The target is a TraR/DksA family transcriptional regulator from Alkalimonas.

Target sequence: MSIRLNQLRTRLLEEQQQLQQHIAHVLAGQPSLDYQQLHLKLQQLPLPRWPELLLHWHTPELRGPSKRLEAVQAALSQMEIGLYGICCDCENRIEAKRLERDPAEQRCAQCRFSG

Starting minibinder: MKRERRVKILFKEISHASEERAKELIREFFKKGELSAYEAIAVYRRLHEYPKYDEEYAKEALERLEKKA

In silico complex, binder last:
């Protein structure tokens, strides 16, 4: 509804697509049968299911992108159910500066640095 | 446990609900304190996994929520 929320949502959607393309590119460029099997499995899954499979599959070079995709998808889900900007640990609002810097931020500063 | 029973009712109801109704139910449970913010997001993100309720599926879903909480 707000113009600012829509701008953050657009940034998250663009990043989600970039992550999807990056992960697919990495997998397509590998000669490994293991990565080829993973790539074929991902092609059978909707994008929301990708982080679970990727993080389970033991792909060290994709761990960072997979965790990022999970965070981006969590933020988009928060927007869908009206909980965007709520810290997942303490349920206080996440600082606006933190969300501008990283729209996928899931924790306020206090919870991020204490644990 | 009263919360556990209420959350099982949620899983049963969302298995038969439209996505918009399921979102409303999840928000209501968060407002009532029946779900944490983390749990509400987790339930929403796995919404497609509750298309047909059964007790074993609900038990596994509750275990996932409790491990993270």
């Amino acid at each position: 509804m707000s113009i600012r929320l829509n701008q953050l949502r657009t940034r998250l959607l663009e990043e989600q697509q970039q992550l999807q393309q990056h992960i697919a590119h990495v997998l397509a460029g590998q000669p490994s049968l293991d990565y080829q099997q993973l790539h074929l499995k991902l092609q059978q899954l909707p994008l929301p299911r990708w982080p679970e499979l990727l993080l389970h599959w033991h792909t060290p070079e994709l761990r960072g992108p997979s965790k990022r995709l999970e965070a981006v998808q969590a933020a988009l889900s928060q927007m869908e159910i009206g909980l965007y900007g709520i810290c997942c640990d303490c349920e206080n609002r996440i600082e606006a500066k933190r969300l501008e810097r990283d729209p996928a931020e899931q924790r306020c500063a206090q919870c991020r640095f204490s644990g | 446990m009263k919360r556990e029973r209420r959350v099982k009712i949620l899983f049963k109801e969302i298995s038969h609900a439209s996505e918009e109704r399921a979102k409303e139910l999840i928000r209501e449970f968060f407002k009532k304190g029946e779900l944490s913010a983390y749990e509400a997001i987790a339930v929403y993100r796995r919404l497609h996994e509750y298309p047909k309720y059964d007790e074993e599926y609900a038990k596994e879903a509750l275990e996932r929520l409790e491990k993270k909480a």

All structures and binding changes here were computed, and none was measured.

## Step 1: A37T + L47V

The binder bearing A37T + L47V was predicted to engage the target less tightly than the starting baseline. On binder helix 3, A37 had touched target E91 and hydrogen-bonded to it through the backbone. Threonine gave that up and rested against target C88. Position 47 had no steady contact in either form, though it may have shared the blame.

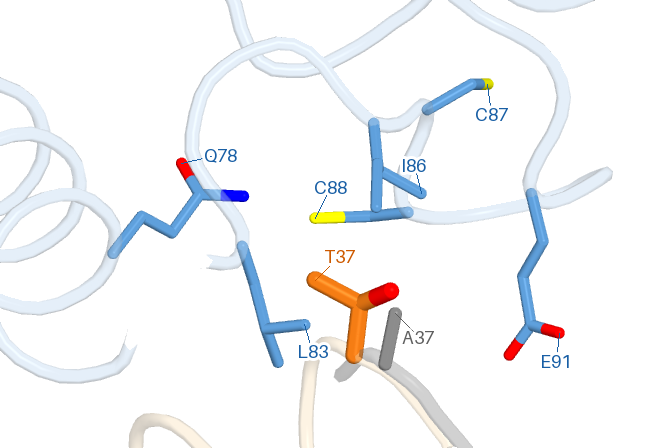
A37T near target Q78, I86, C88 and E91, with the old side chain gray, the new one orange and target residues blue. The close-ups each come from a single predicted structure, whose polar contacts are dashed; the text counts only contacts that most of the models share.

## Step 2: A40V + Y44I

Swapping in A40V + Y44I left a far weaker predicted binder, with no reliable placement on the target. In helix 3, Y44 had covered target S77, E80 and I81, while A40 grazed I81 and L83. Losing the broad ring, crowding the alanine's space, or both could explain it.

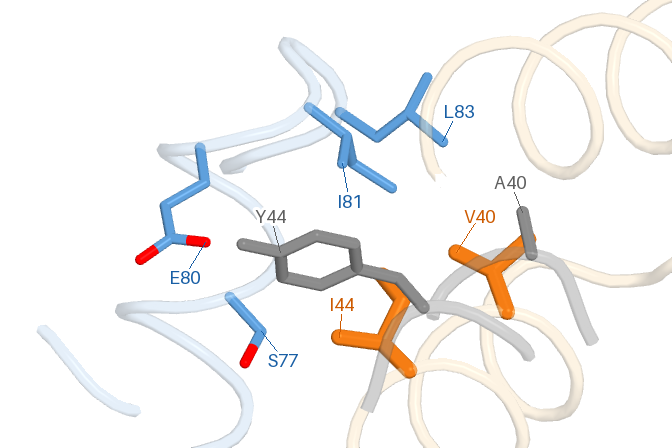
Y44I and A40V with target S77, E80, I81 and L83.

## Step 3: I41A

Under I41A, predicted affinity went up. The isoleucine in helix 3 had leaned on target Q78, whereas alanine met both A74 and Q78, suggesting that a small side chain let the helices settle together. The binder shifted, and its A37 traded target E91 for contact with I86 and a backbone hydrogen bond to Q78. This became the baseline.

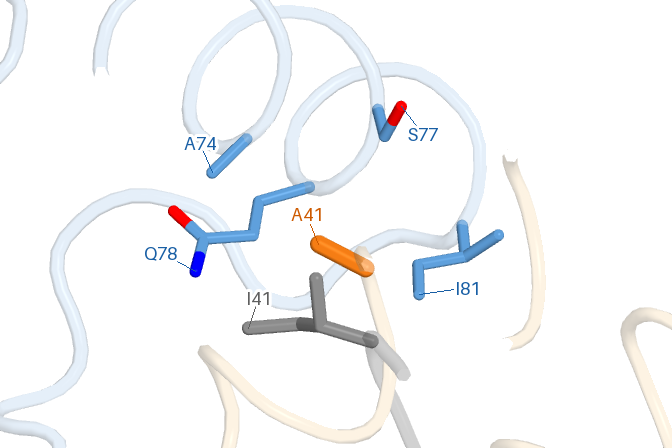
I41A with target A74, S77, Q78 and I81.

## Step 4: Y38R

Variant Y38R showed a large loss in computed affinity and could not be docked with confidence. The helix 3 tyrosine had lain against target A74 and Q106, a surface that probably suits a flat ring better than a flexible, charged chain.

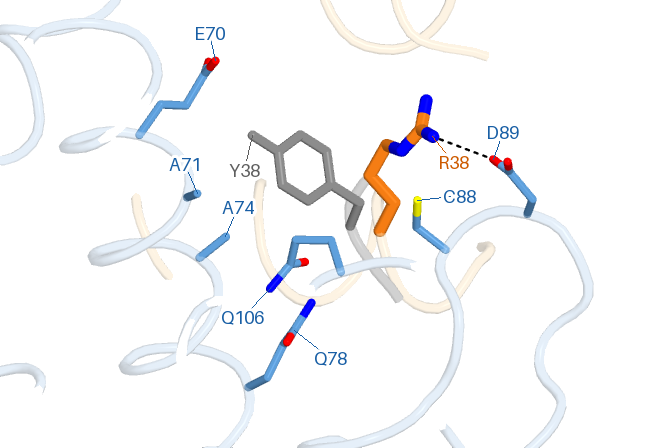
Y38R with target residues including E70, A74 and Q106.

## Step 5: F30I

Under F30I, modelled affinity moved sharply downward, and the complex had no dependable structure. From helix 2, F30 had spanned target L83, I86 and E91. Isoleucine is also hydrophobic, so the phenylalanine's reach and shape likely mattered.

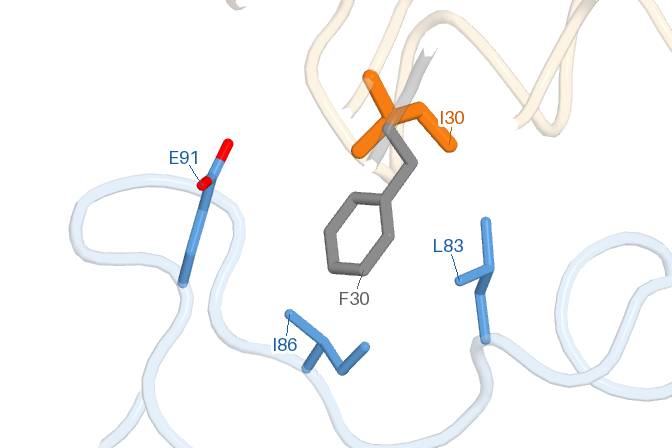
F30I with target L83, I86 and E91.

## Step 6: A37S + R46M

Bearing A37S + R46M, the binder was predicted to bind more strongly. Serine kept alanine's contacts with target Q78 and I86 and added a hydrogen bond to the I86 backbone. Further along helix 3, methionine made no steady contact, giving up arginine's salt bridge to target E52 but removing a positive charge beside target R49. The binder shifted again. Either mutation could have helped, and both joined I41A in the baseline.

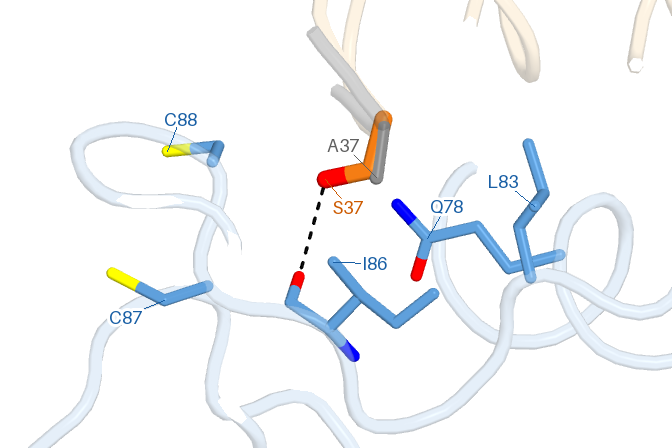
A37S with target Q78, L83, I86, C87 and C88.

## Step 7: E49A

The binder bearing E49A was expected to hold the target less tightly than the baseline. Alanine in helix 3 still touched target R49 but could not form glutamate's salt bridge, a plausible cause of the drop.

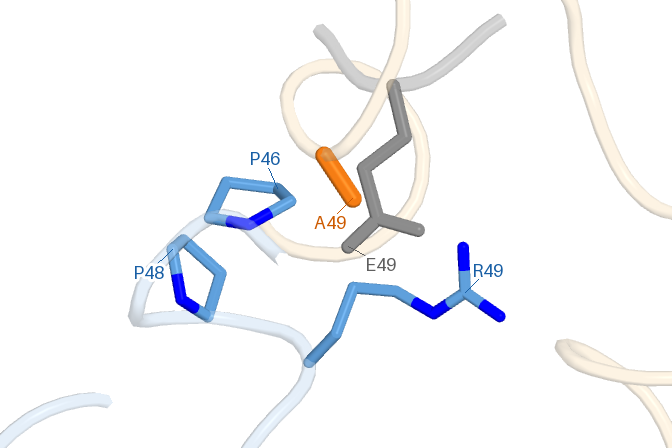
E49A with target P46, P48 and R49.

## Step 8: Y38R + A61L

Swapping in Y38R + A61L gave a weaker predicted binder. In this baseline, Y38 hydrogen-bonded to target E70 and lay against E70, A74 and Q106. Arginine formed a salt bridge with E70 but lost A74, apparently a poor trade. Position 61, in helix 4, had no steady contact before or after.

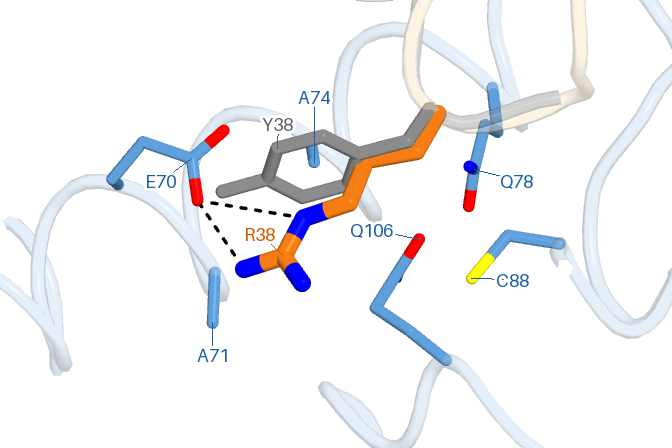
Y38R with target E70, A71, A74, Q78, C88 and Q106.

## Step 9: R6I

Under R6I, computed affinity went down. Neither residue at this helix 1 position made steady contact with the target. Elsewhere, binder E49 lost its salt bridge and R27 loosened from target I81 and L83, but the contacts don't reveal why.

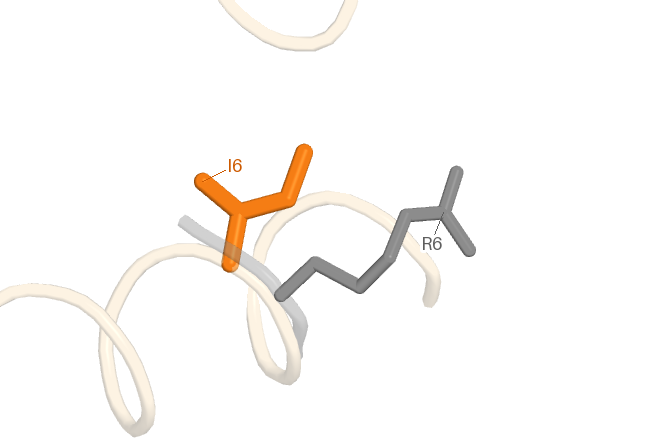
R6I, with the old binder overlaid on the new pose and no target residue near enough to draw.

## Step 10: Y38R + E49A

Variant Y38R + E49A brought a loss in predicted affinity. R38 paired with target E70 and touched C88 and Q106, again missing A74. Binder A49 touched target P48 and R49 without a salt bridge. Each mutation had also fared poorly alone.

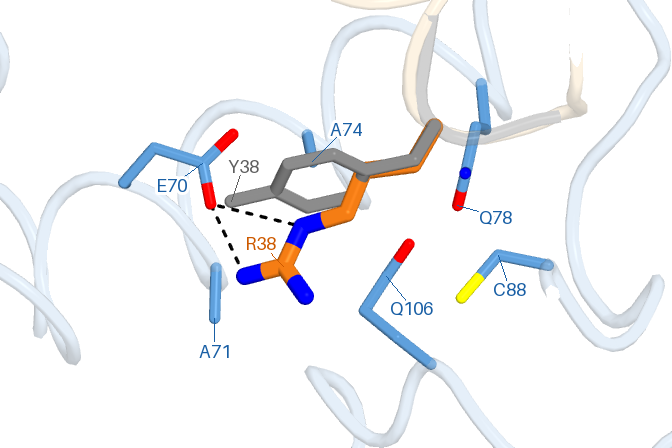
Y38R with target residues including E70, A74, C88 and Q106.

## Step 11: Y38M

Under Y38M, modelled affinity moved downward. Methionine touched target C88 and Q106 but lost tyrosine's contact with A74 and hydrogen bond to E70. Since a neutral replacement also fell short, arginine's charge was probably not the whole problem.

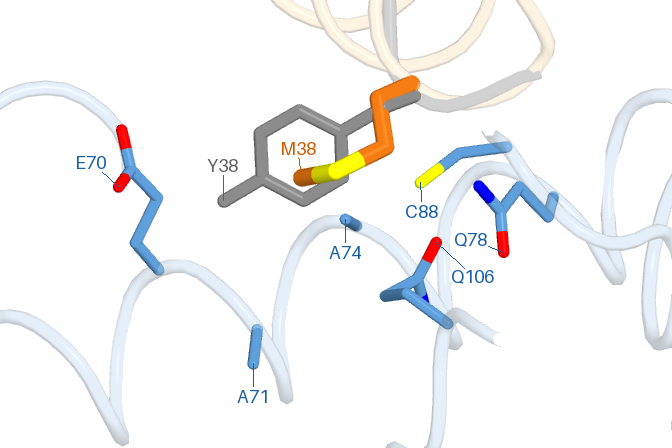
Y38M with target E70, A71, A74, Q78, C88 and Q106.

## Step 12: E60D

Bearing E60D, the binder bound with about the same predicted strength. The shorter acid in helix 4 lost glutamate's salt bridge to target R49, suggesting that this pairing was dispensable. The baseline kept E60.

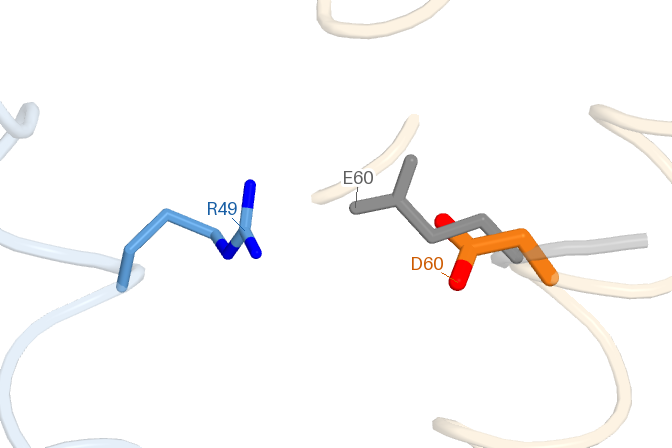
E60D with target R49.

## Step 13: I26A + A61L

The binder bearing I26A + A61L was predicted to engage the target far less tightly than the baseline. Position 26, in helix 2, only brushed target I81 in either form, and L61 newly brushed target E52. Binder Y44, however, lost contact with target S77 and E80. Perhaps I26 had braced the binder's helices, though the mutations were not separated.

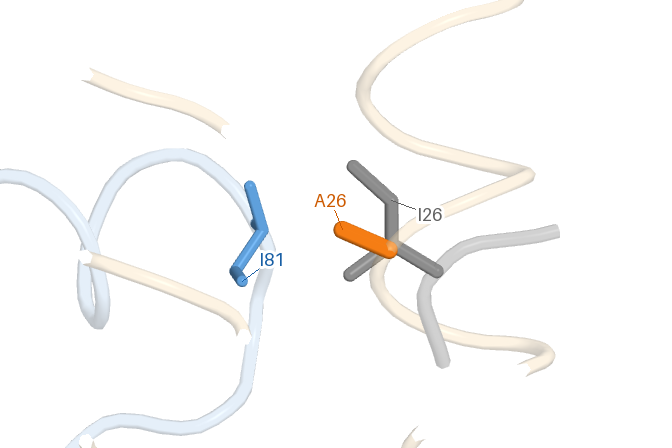
I26A with target I81.

## Step 14: E13I + Y38R

Swapping in E13I + Y38R left a much weaker binder in the prediction. R38 touched target C88 but kept none of tyrosine's partners, and binder S37 lost its backbone hydrogen bond to target Q78. Position 13, in helix 1, had no steady contact either way, so its share is unclear.

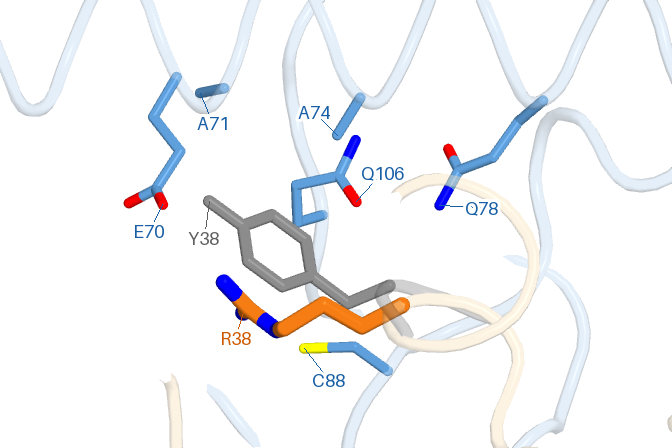
Y38R with target residues including E70, A74, C88 and Q106.

## Step 15: F11Y + Y38R

Under F11Y + Y38R, expected affinity went down. Position 11, in helix 1, remained without steady target contact. Binder R38 and R45 both formed salt bridges with target E70, yet these apparently could not make up for the missing ring against A74.

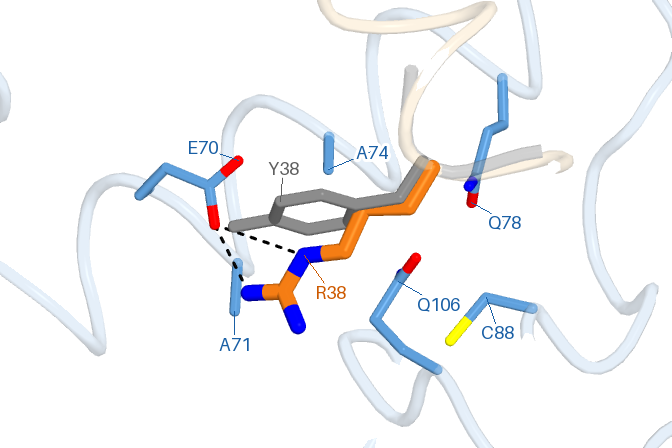
Y38R with target E70, A71, A74, Q78, C88 and Q106.

## Step 16: R27L

Variant R27L showed a loss in computed affinity. From helix 2, arginine had lain along target I81 and L83 and hydrogen-bonded to the I81 backbone. Leucine retained only L83, and binder K23 lost its salt bridge to target E80.

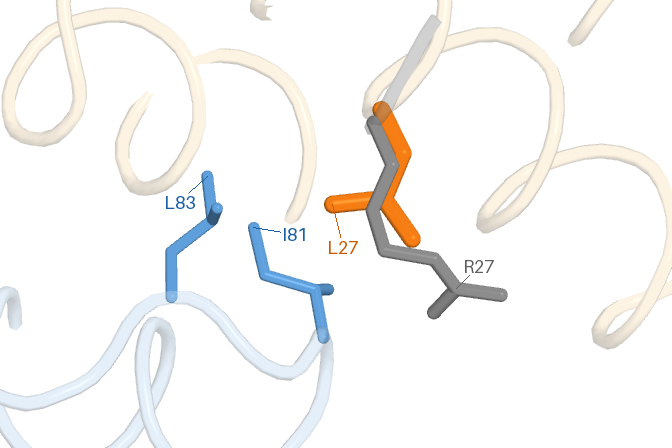
R27L with target I81 and L83.

## Step 17: A40P

Under A40P, predicted affinity fell steeply. Alanine's light contact with target I81 and L83 vanished, the binder shifted, and its S37 came away from target I86. Proline lacks a backbone NH and likely distorted this part of helix 3.

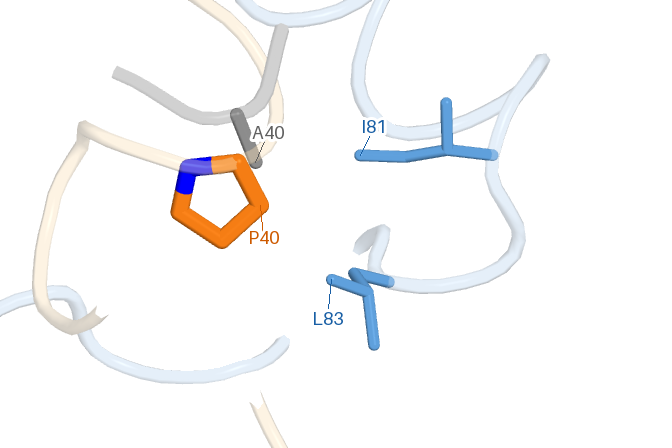
A40P with target I81 and L83.

## Step 18: R64E

Bearing R64E, the binder was predicted to bind less strongly. In helix 4, arginine had formed a salt bridge with target E52, despite lying against the like-charged R49. Glutamate put a negative charge beside E52, probably turning attraction into repulsion.

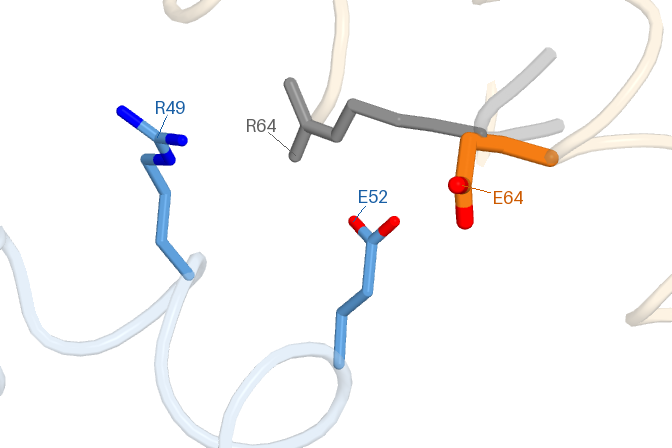
R64E with target R49 and E52.

## Step 19: R27V

The binder bearing R27V was modelled to engage the target about as tightly as the baseline, which kept R27. Valine lost the hydrogen bond to target I81 but, unlike leucine, touched both I81 and L83. That nonpolar contact may therefore matter more than the hydrogen bond.

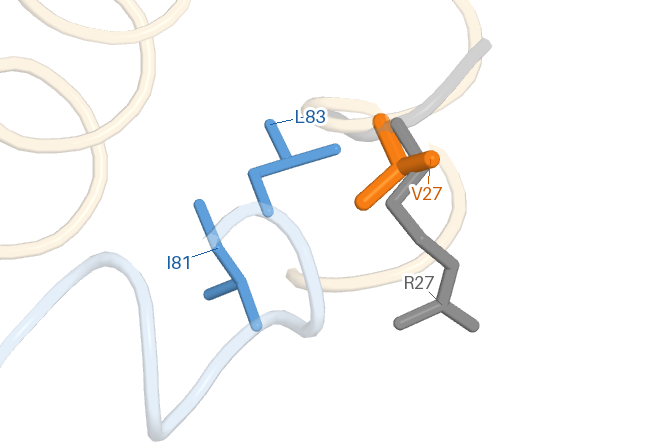
R27V with target I81 and L83.

## What this target wants

The best design, from step 6, carried A37S + I41A + R46M. It had a confidently modelled interface and was predicted to bind far better than the start.

Final sequence: MKRERRVKILFKEISHASEERAKELIREFFKKGELSSYEAAAVYRMLHEYPKYDEEYAKEALERLEKKA

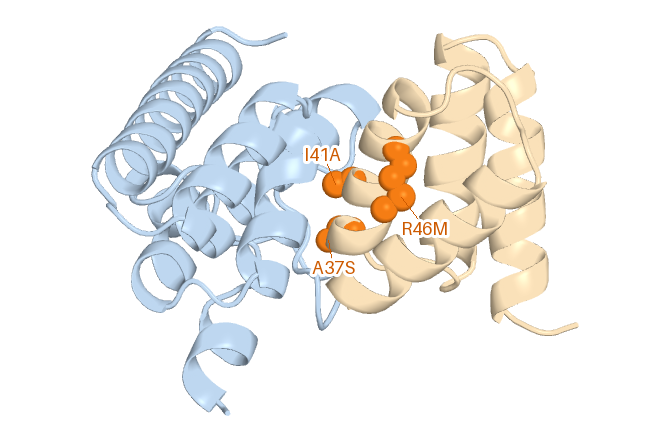
The final complex, with the target pale blue, the binder pale orange and side chains that differ from the start as orange spheres.

The predictions favor aromatic rings at the heart of the interface: binder F30 against target L83 and I86, Y38 against E70, A74 and Q106, and probably Y44 over S77, E80 and I81. Between the tyrosines they favor small side chains, with alanine at 41 facing target A74 and Q78, and alanine retained at 40. Serine at 37 can reach the target's I86 backbone, though its gain came together with M46. At 27, arginine or valine can cover target I81 and L83.

Around this center, the predictions favor complementary charges, especially binder E49 against target R49 and binder R64 against target E52. Binder K23 and K68 also pair with target acids but were never varied, while the salt bridge from binder E60 appears optional.

They disfavor replacing the rings, even for a new salt bridge, as well as proline in helix 3 and an acid beside target E52. Positions with little or no target contact also call for care, since R6I and the pair containing I26A both lowered predicted affinity.